# A nanobody interface with Acidilobus homogentisate 1,2-dioxygenase

The starting design was a 126-residue nanobody that sat with its CDR3 loop alongside a β-strand of the target, homogentisate 1,2-dioxygenase from Acidilobus. All structures and binding outcomes described here were computational predictions rather than measurements.

Target sequence: MGGTSPPLGGGQISQKASPFRAGRRSEVFYGQGISVEVSRRRQGLPFMHRNMDADELIIRVSGWAKWETETGNFEVRARDAILIPRGIAHRPAEVNDDYLAVELKVSSTKLMPRTS

Starting nanobody: QVQLVESGGGPVEAGGSLRLSCAASGRTSSLIVMAWFRQAPGKEREFLSVLYWVTGDTSIADSVKGRFTMSRDPAKITVYLQMNGLKPEDTAVYYCAAQAGVFVLSVRRASVYNDWGQGTQVTVSS

Predicted complex (target, then binder):
């Protein structure tokens, strides 16, 4: 039985959660009031959006995005993050070909920056 | 957005002290961070300190740690930069900046701030 993925025919492998997945978006975790997605190769969007139900924390793994929001414009580079509270209009106006991000959408609580 | 007004600059002798103020007004209910930067002639803006508005916690650049401290008065929606042990190389225009609503994690980069004051000159003579 052990660590070999054996007897399960088309056998599920416990190591399948990988950000290497092909495709532009994939929800990788969910729970009560939380969704975690991996997105890659995102195109810029022509319209702003508001998420009225959830705060969005977008962590950039690679590439860059230029965000347009109602409070200003922000270029977010790899190893950086942008927190967009619910109700704030936003769009990723420009992205590059190396775009990869983890996006958390949280409705169960309000996300706040912490220092310690 | 948030309007920011710096004050408290001026001439000061080397070794002296100065306290700068930055009063915020406008849409301050969504204020997240306020920061101090400075710019010497011919140089890029240099990060000095940031204050997280809700907690009052601060972070100070290594180059001025031990000499500069940042604080706030929440009732006046104002932050301060206390500058001690001033040196001629501290001569610069000092700017206040803020993020409100949207937060970008790299708070030490000037490019993540959209709200800026007009600056106050500090001149340290030897």
């Amino acid at each position: 039985m052990g660590g070999t993925s054996p007897p399960l025919g088309g056998g599920q492998i416990s190591q399948k959660a990988s950000p290497f997945r092909a495709g532009r978006r994939s929800e990788v975790f969910y729970g009560q009031g939380i969704s975690v997605e991996v997105s890659r190769r995102r195109q810029g969007l022509p319209f702003m959006h508001r998420n009225m139900d959830a705060d969005e924390l977008i962590i950039r793994v690679s590439g860059w995005a230029k965000w347009e929001t109602e409070t200003g414009n922000f270029e977010v580079r790899a190893r950086d993050a942008i927190l967009i509270p619910r109700g704030i209009a936003h769009r990723p106006a420009e992205v590059n070909d190396d775009y990869l991000a983890v996006e958390l959408k949280v409705s169960s609580t309000k996300l706040m920056p912490r220092t310690s | 957005q948030v309007q920011l007004v710096e004050s408290g600059g001026g001439p000061v002798e080397a070794g002296g002290s100065l306290r700068l103020s930055c009063a915020a007004s406008g849409r301050t209910s969504s204020l997240i961070v306020m920061a101090w930067f400075r710019q010497a002639p011919g140089k890029e803006r240099e990060f000095l300190s940031v204050l997280y508005w809700v907690t009052g916690d601060t972070s100070i650049a290594d180059s001025v740690k031990g000499r500069f401290t940042m604080s706030r008065d929440p009732a006046k929606i104002t932050v301060y930069l206390q500058m001690n042990g001033l040196k001629p190389e501290d001569t610069a225009v000092y700017y206040c900046a803020a993020q409100a609503g949207v937060f970008v994690l790299s708070v030490r980069r000037a490019s993540v701030y959209n709200d800026w004051g007009q600056g106050t000159q500090v001149t340290v003579s030897s």

Residues were numbered sequentially along each chain, without an antibody numbering scheme. In CDR3, Phe103 and Leu105 formed main-chain hydrogen bonds with the backbone of target Leu83 and Ala81, respectively. Binder Val102 and Val104 lay on a hydrophobic patch around target Phe74 and Ile82, while the Phe103 ring rested against target Leu83 and Pro113. Further along the loop, Ser106 hydrogen-bonded to target Asp80, Arg109 formed a salt bridge with the same aspartate, and Asn114 met the target at Gly72 to Phe74. From the other loops, Ile32 reached target Pro113, and Tyr52 and Asp57 reached target Thr115.

Each variant was made from the current lead, the best design up to that point, and ranked against it. All mutations were in the nanobody.

## The CDR3 strand and its neighbours

The first variant changed phenylalanine 103 to leucine and valine 104 to alanine, and it ranked far worse than the starting design. It could not be placed reliably on the target, so its contacts were unknown. The original residues had covered target Leu83 and Pro113 on one side and Phe74, Val76 and Ile82 on the other. Shrinking both probably removed too much hydrophobic surface.

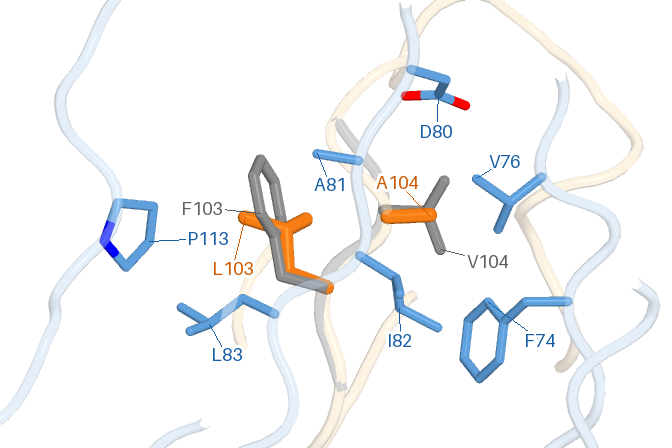
Phenylalanine 103 to leucine and valine 104 to alanine, with old side chains in gray, new ones in orange, and target residues including Phe74, Ile82 and Leu83 in blue. Throughout, dashed lines are the polar contacts of just the one model drawn; the discussion ignores those that don't recur across predictions.

Changing valine 54 to glutamate, leucine 105 to glycine and asparagine 114 to alanine also ranked far worse. No dependable binding geometry emerged. Val54 had only grazed target Met112, whereas Leu105 had paired with target Ala81 and Asn114 had hydrogen-bonded to the backbone of target Asn73. A flexible glycine may have loosened the strand, and alanine cannot make a side-chain hydrogen bond, but these effects could not be separated.

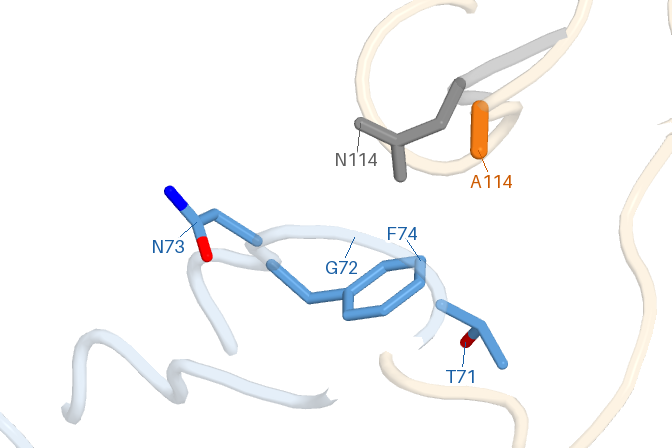
Asparagine 114 to alanine near target Gly72, Asn73 and Phe74, with the variant laid onto the earlier design's pose.

With phenylalanine 103 changed to tyrosine and valine 104 to isoleucine, the design ranked better. Both residues kept their predecessors' partners, with tyrosine preserving the aromatic ring and isoleucine the β-branching that suits a strand. Elsewhere, binder Tyr52 gained contact with target Arg114, Val54 settled against target Met112, and the Ala100 backbone hydrogen-bonded to target Thr71. Binder Asp57 lost its hydrogen bond to target Thr115, and Arg109 its packing against target Arg77. The pair may have adjusted how the whole nanobody sat, and this variant became the current lead.

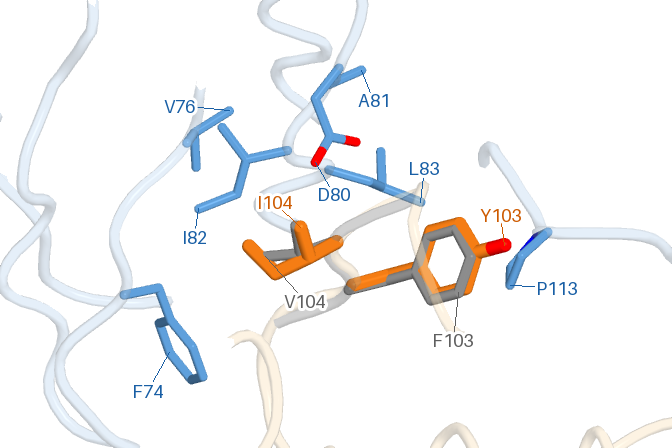
Phenylalanine 103 to tyrosine and valine 104 to isoleucine among target Phe74, Val76, Ile82, Leu83 and Pro113.

The next variant, glycine 101 to leucine with tyrosine 103 to isoleucine, ranked far worse. Gly101 had lain just within reach of target Thr71, Pro85 and Ile88. The leucine pressed against Thr71 and Ile88, but the hydrogen bond from binder Ala100 disappeared. Ile103 retained the main-chain pairing while losing the packing against target Leu83 and Pro113. The new contacts apparently did not compensate for these losses.

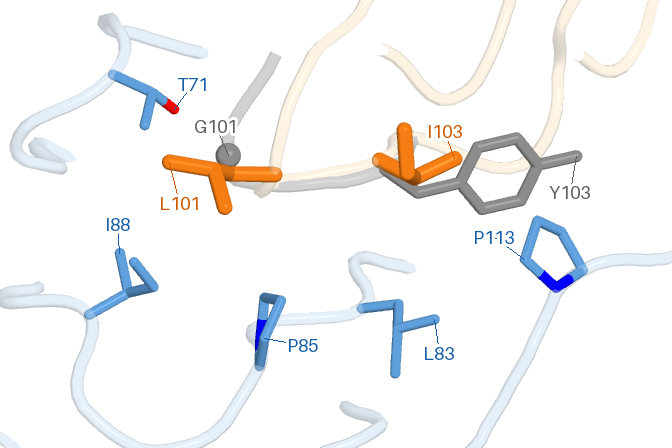
Glycine 101 to leucine and tyrosine 103 to isoleucine beside target Thr71, Leu83, Ile88 and Pro113.

Mutating valine 102 to isoleucine, tyrosine 103 to asparagine and isoleucine 104 to phenylalanine gave a far worse ranking, and the complex was too uncertain to interpret. Val102 had touched target Thr69, Phe74, Ile82 and Ile84, sharing part of that patch with Ile104. Enlarging both could have crowded it, while a small, polar asparagine was probably a poor substitute for the ring.

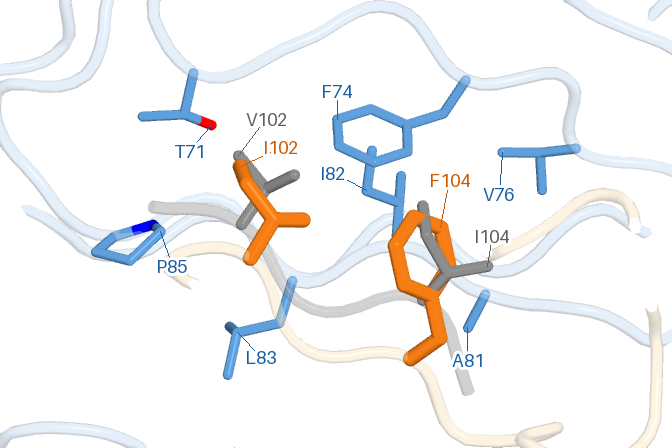
Valine 102 to isoleucine and isoleucine 104 to phenylalanine near target Phe74, Val76 and Ile82.

Glycine 101 to leucine, this time paired with tyrosine 103 to leucine, again ranked far worse. The nanobody found no convincing position on the target. As in the earlier Leu101 variant, added bulk near target Thr71 coincided with loss of the ring over target Leu83 and Pro113, so either could have been responsible.

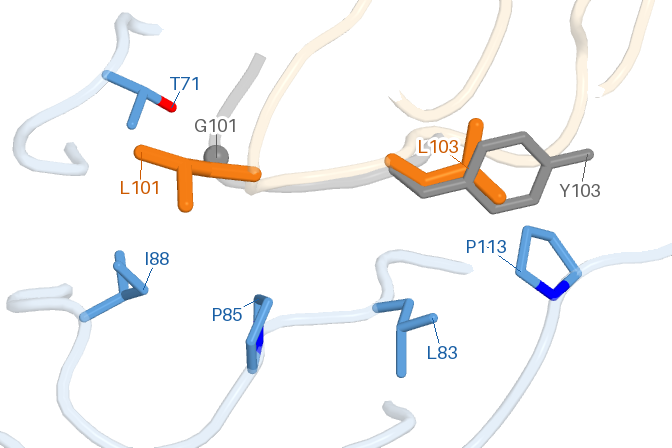
Glycine 101 to leucine and tyrosine 103 to leucine with target Thr71, Leu83, Pro85 and Pro113.

## The CDR3 flanks and the target's C-terminal loop

A variant combining isoleucine 32 to threonine, threonine 55 to serine and alanine 100 to proline ranked better. Thr32 gave up the contact with target Pro113, and position 55 had no consistent partner before or after. Pro100 kept the backbone hydrogen bond to target Thr71. Binder Ser59 now met target Thr115 and Tyr103 extended to target Pro85, although Val102 left target Thr69. Proline may have restrained the loop, but the contacts did not single out a cause. All three mutations were carried into the current lead.

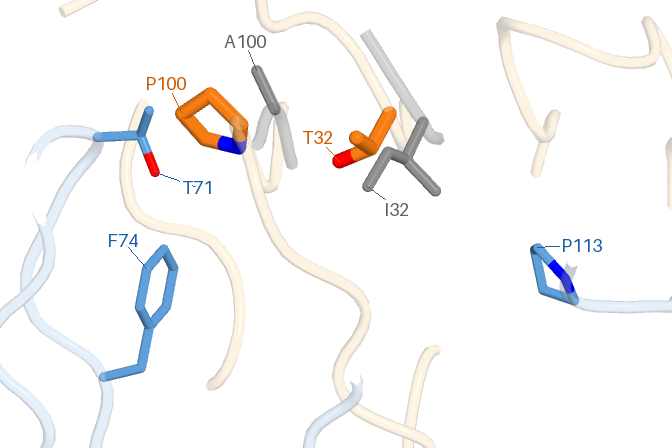
Alanine 100 to proline and isoleucine 32 to threonine near target Thr71, Phe74 and Pro113.

The ranking was far worse when leucine 105 was changed to isoleucine and asparagine 114 to serine. Ile105 preserved both the backbone pairing and the packing with target Ala81. Ser114 touched target Gly72 as well as Phe74, where the asparagine had rested. Binder Tyr103 withdrew from target Pro85, and Asp57 replaced Ser59 against target Thr115. These modest shifts did not explain so large a drop.

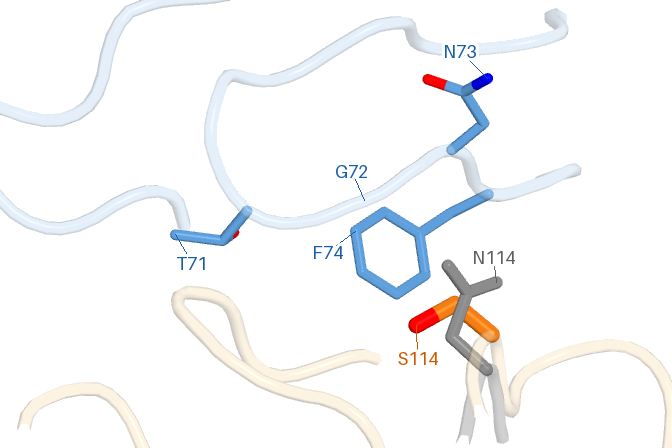
Asparagine 114 to serine beside target Gly72, Asn73 and Phe74.

Tyrosine 52 to methionine together with tyrosine 103 to leucine ranked far worse. Tyr52 had spanned target Pro113, Arg114 and Thr115, and methionine no longer reached the arginine. Leu103 kept its backbone bond and its contact with target Pro113 but ceased to cover target Leu83 and Pro85. Gains elsewhere, including the return of binder Val102 to target Thr69, did not offset this. Broad aromatic rings seemed to suit this surface better than aliphatic chains.

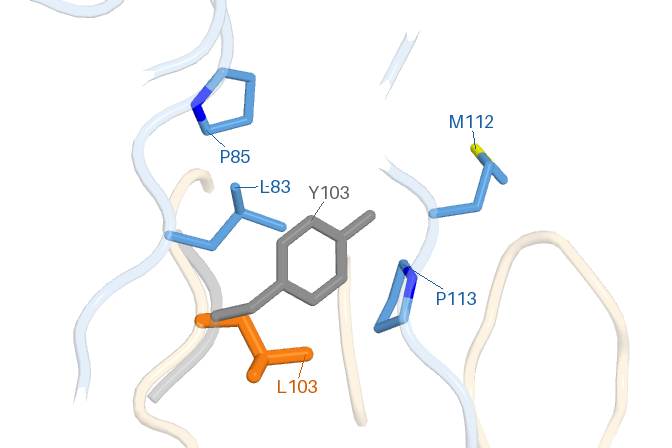
Tyrosine 103 to leucine among target Leu83, Pro85, Met112 and Pro113.

Another variant returned proline 100 to alanine and changed leucine 105 to glycine and asparagine 114 to alanine. It ranked far worse and yielded no trustworthy complex. The replaced residues had engaged target Thr71, Ala81 and Phe74, respectively. Gly105 and Ala114 had now appeared together twice with the same result, which implicated that pair without distinguishing between its members.

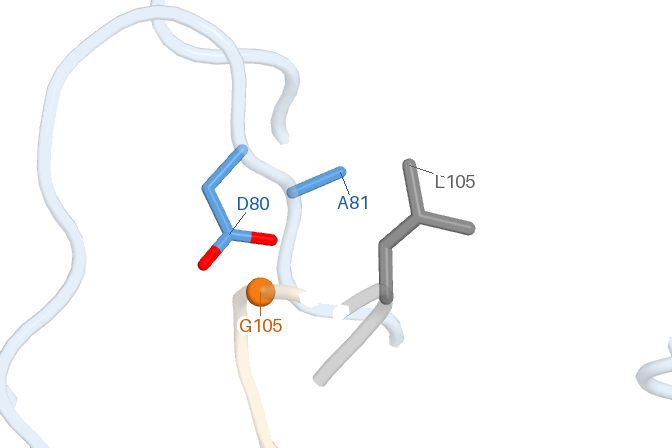
Leucine 105 to glycine near target Asp80 and Ala81, with the variant superimposed on the earlier design's pose.

The combination of valine 54 to glutamate, tyrosine 103 to leucine and isoleucine 104 to valine ranked worse. Glu54 stayed against target Met112 and added a salt bridge to target Lys110, while Val104 kept all the partners of the isoleucine. Leu103 again lost the packing against target Leu83 and Pro85, and binder Ser59 left target Thr115. The missing ring was the likeliest cost, perhaps softened by the new charge pair.

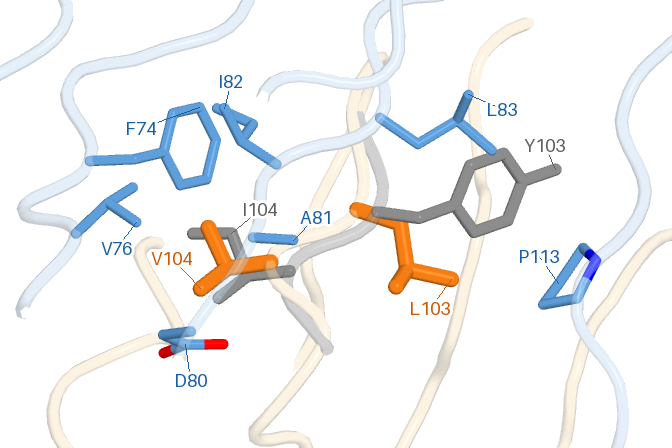
Isoleucine 104 to valine and tyrosine 103 to leucine with target Phe74, Val76, Ile82, Leu83 and Pro113.

## The rim of the interface and the ends of the strand

Serine 30 to arginine, threonine 58 to lysine and valine 112 to aspartate together ranked far worse. All three original residues had made only marginal contact. Arg30 formed a salt bridge with target Glu70 and lay against target Ile88, but it also approached the positive charge of target Arg50. The Lys58 backbone hydrogen-bonded to target Thr115, while Asp112 lost the valine's faint contact with target Phe74. Binder Ser106 lost a hydrogen bond to target Asp80, and Arg109 lost its salt bridge there. Repulsion and the weakened Asp80 interactions plausibly outweighed the gains.

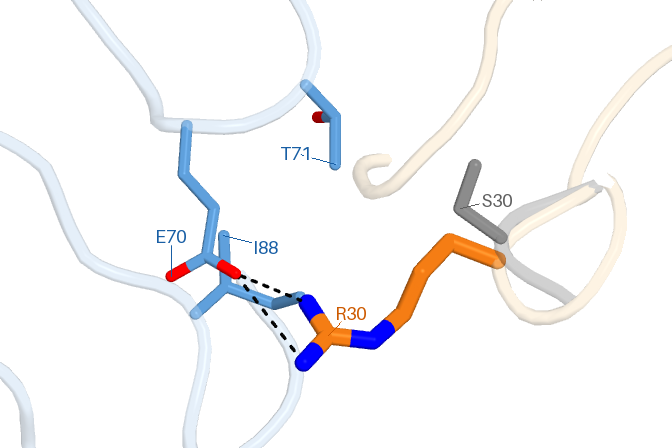
Serine 30 to arginine beside target Glu70, Thr71 and Ile88.

A far worse ranking also followed the change of tyrosine 52 to histidine and glycine 101 to tryptophan. The binding geometry was unresolved. Histidine offered a smaller, more polar ring to target Pro113, Arg114 and Thr115, and tryptophan may not have fitted the space beside target Thr71, Pro85 and Ile88.

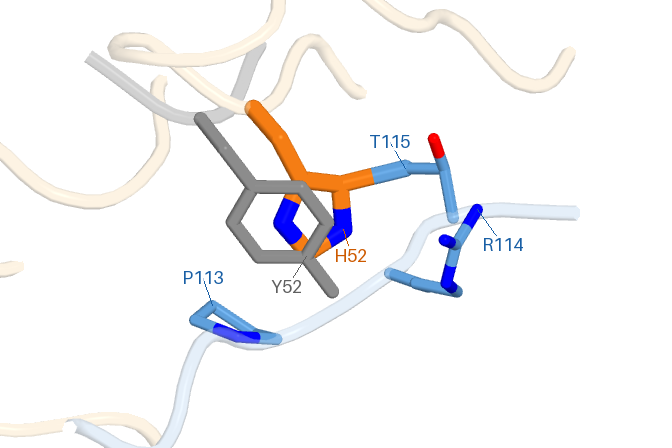
Tyrosine 52 to histidine near target Pro113, Arg114 and Thr115.

Mutating aspartate 57 to serine and asparagine 114 to aspartate left the design ranked far worse. Ser57 made closer contact with target Thr115 than the aspartate had. Asp114 lay along target Gly72, Asn73 and Phe74 and hydrogen-bonded to the Asn73 backbone. However, binder Ser59 lost target Thr115 and Tyr103 lost target Pro85. Placing a charge beside the Phe74 ring may have been costly, though the contacts alone did not account for the result.

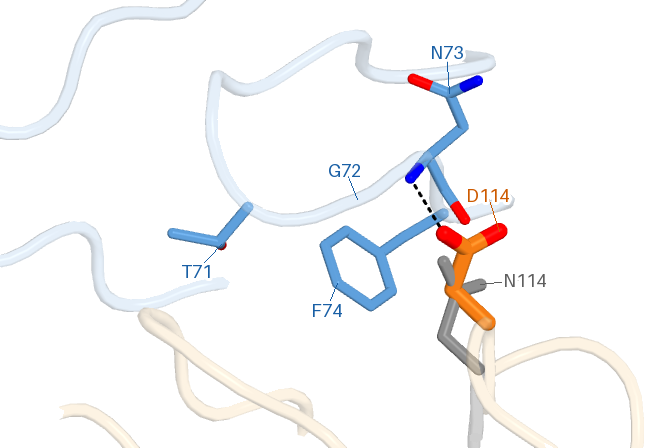
Asparagine 114 to aspartate alongside target Gly72, Asn73 and Phe74.

The variant carrying glycine 101 to lysine and leucine 105 to phenylalanine ranked far worse and could not be positioned with any certainty. Lysine brought a long, charged chain to a largely nonpolar site, and phenylalanine enlarged the residue paired with target Ala81. The result was consistent with limited room at position 101, although the phenylalanine could equally have contributed.

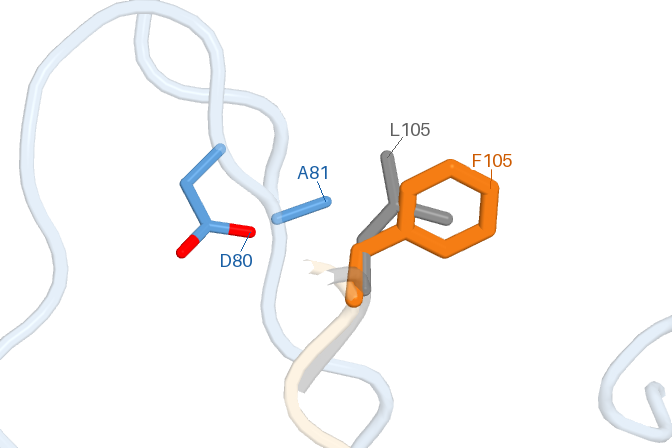
Leucine 105 to phenylalanine next to target Asp80 and Ala81.

Changing serine 30 to glutamine and valine 54 to glutamate produced a variant that ranked better. Where serine had only brushed target Thr71, Gln30 rested against it and hydrogen-bonded to target Glu70. It thus reached the same glutamate as the earlier arginine without bringing a positive charge near target Arg50. Glu54 again paired with target Lys110 while staying against Met112, and the backbone of binder Thr58 gained a hydrogen bond to target Thr115. These polar contacts appeared to supplement the hydrophobic core, and both mutations entered the current lead.

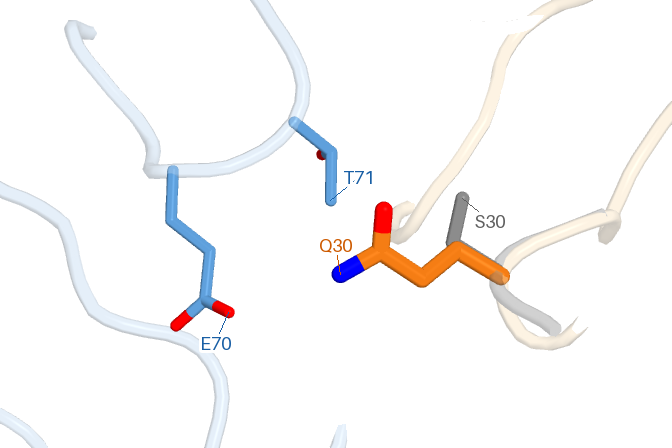
Serine 30 to glutamine beside target Glu70 and Thr71.

Reverting proline 100 to alanine and isoleucine 104 to valine left the ranking essentially unchanged, and the current lead was retained. Ala100 kept the backbone hydrogen bond to target Thr71 without the proline's packing, and Val104 met target Phe74 and Ile82 just as isoleucine did. Neither larger residue seemed essential in this background. Since Glu54 and Val104 were tolerated together here, the result also pointed to Leu103 as the liability in the earlier variant containing all three.

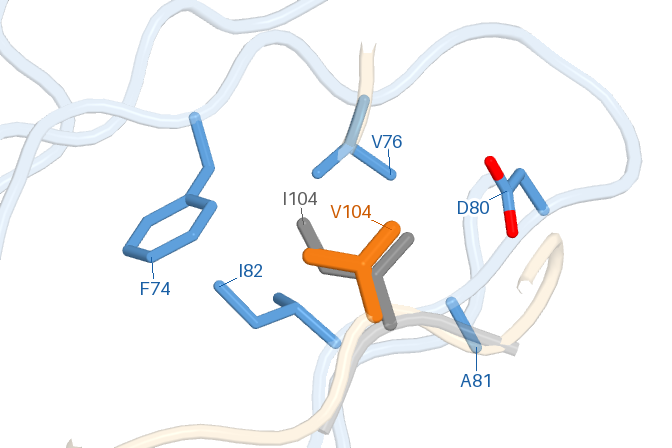
Isoleucine 104 to valine near target Phe74, Val76 and Ile82.

## The interface as a whole

The best design was the one that introduced Gln30 and Glu54, having inherited Thr32, Ser55, Pro100, Tyr103 and Ile104. It ranked far better than the starting design, and its interface was predicted with confidence.

Best design: QVQLVESGGGPVEAGGSLRLSCAASGRTSQLTVMAWFRQAPGKEREFLSVLYWESGDTSIADSVKGRFTMSRDPAKITVYLQMNGLKPEDTAVYYCAAQPGVYILSVRRASVYNDWGQGTQVTVSS

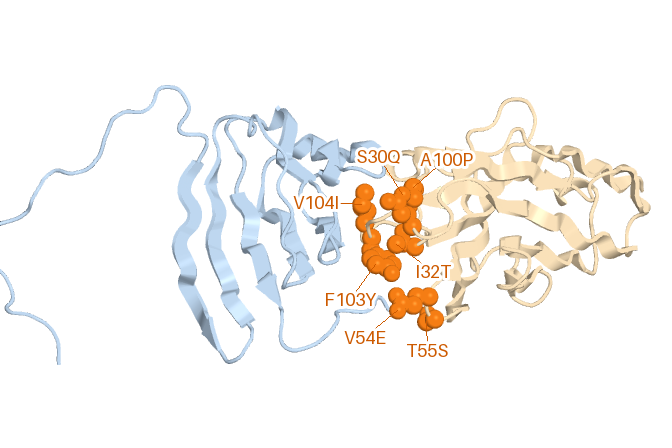
The whole final complex, with the target in pale blue, the nanobody in pale orange, and side chains that differ from the start as orange spheres.

Because mutations were always made in groups, preferences at single positions remained inferences. The predictions favored a CDR3 strand paired through positions 103 and 105 with target Leu83 and Ala81. They favored an aromatic ring at 103, with valine at 102 and valine or isoleucine at 104 over target Phe74 and Ile82. Every lead also kept Gly101, Leu105 and Asn114, with Ser106 and Arg109 engaging target Asp80 and Tyr52 lying on the target's C-terminal loop. At the rim, the preferred combination was a neutral hydrogen-bonding side chain at 30, facing target Glu70, and an acidic one at 54, facing target Lys110.

The predictions disfavored variants that removed the ring at 103, replaced Tyr52, Leu105 or Asn114, put a large side chain at 101, or placed alanine or phenylalanine at 104. Added charges also fared poorly when they came with a nearby like charge and lost bonds to target Asp80. Overall, the favored binder changed the central strand conservatively and added complementary polar contacts around it.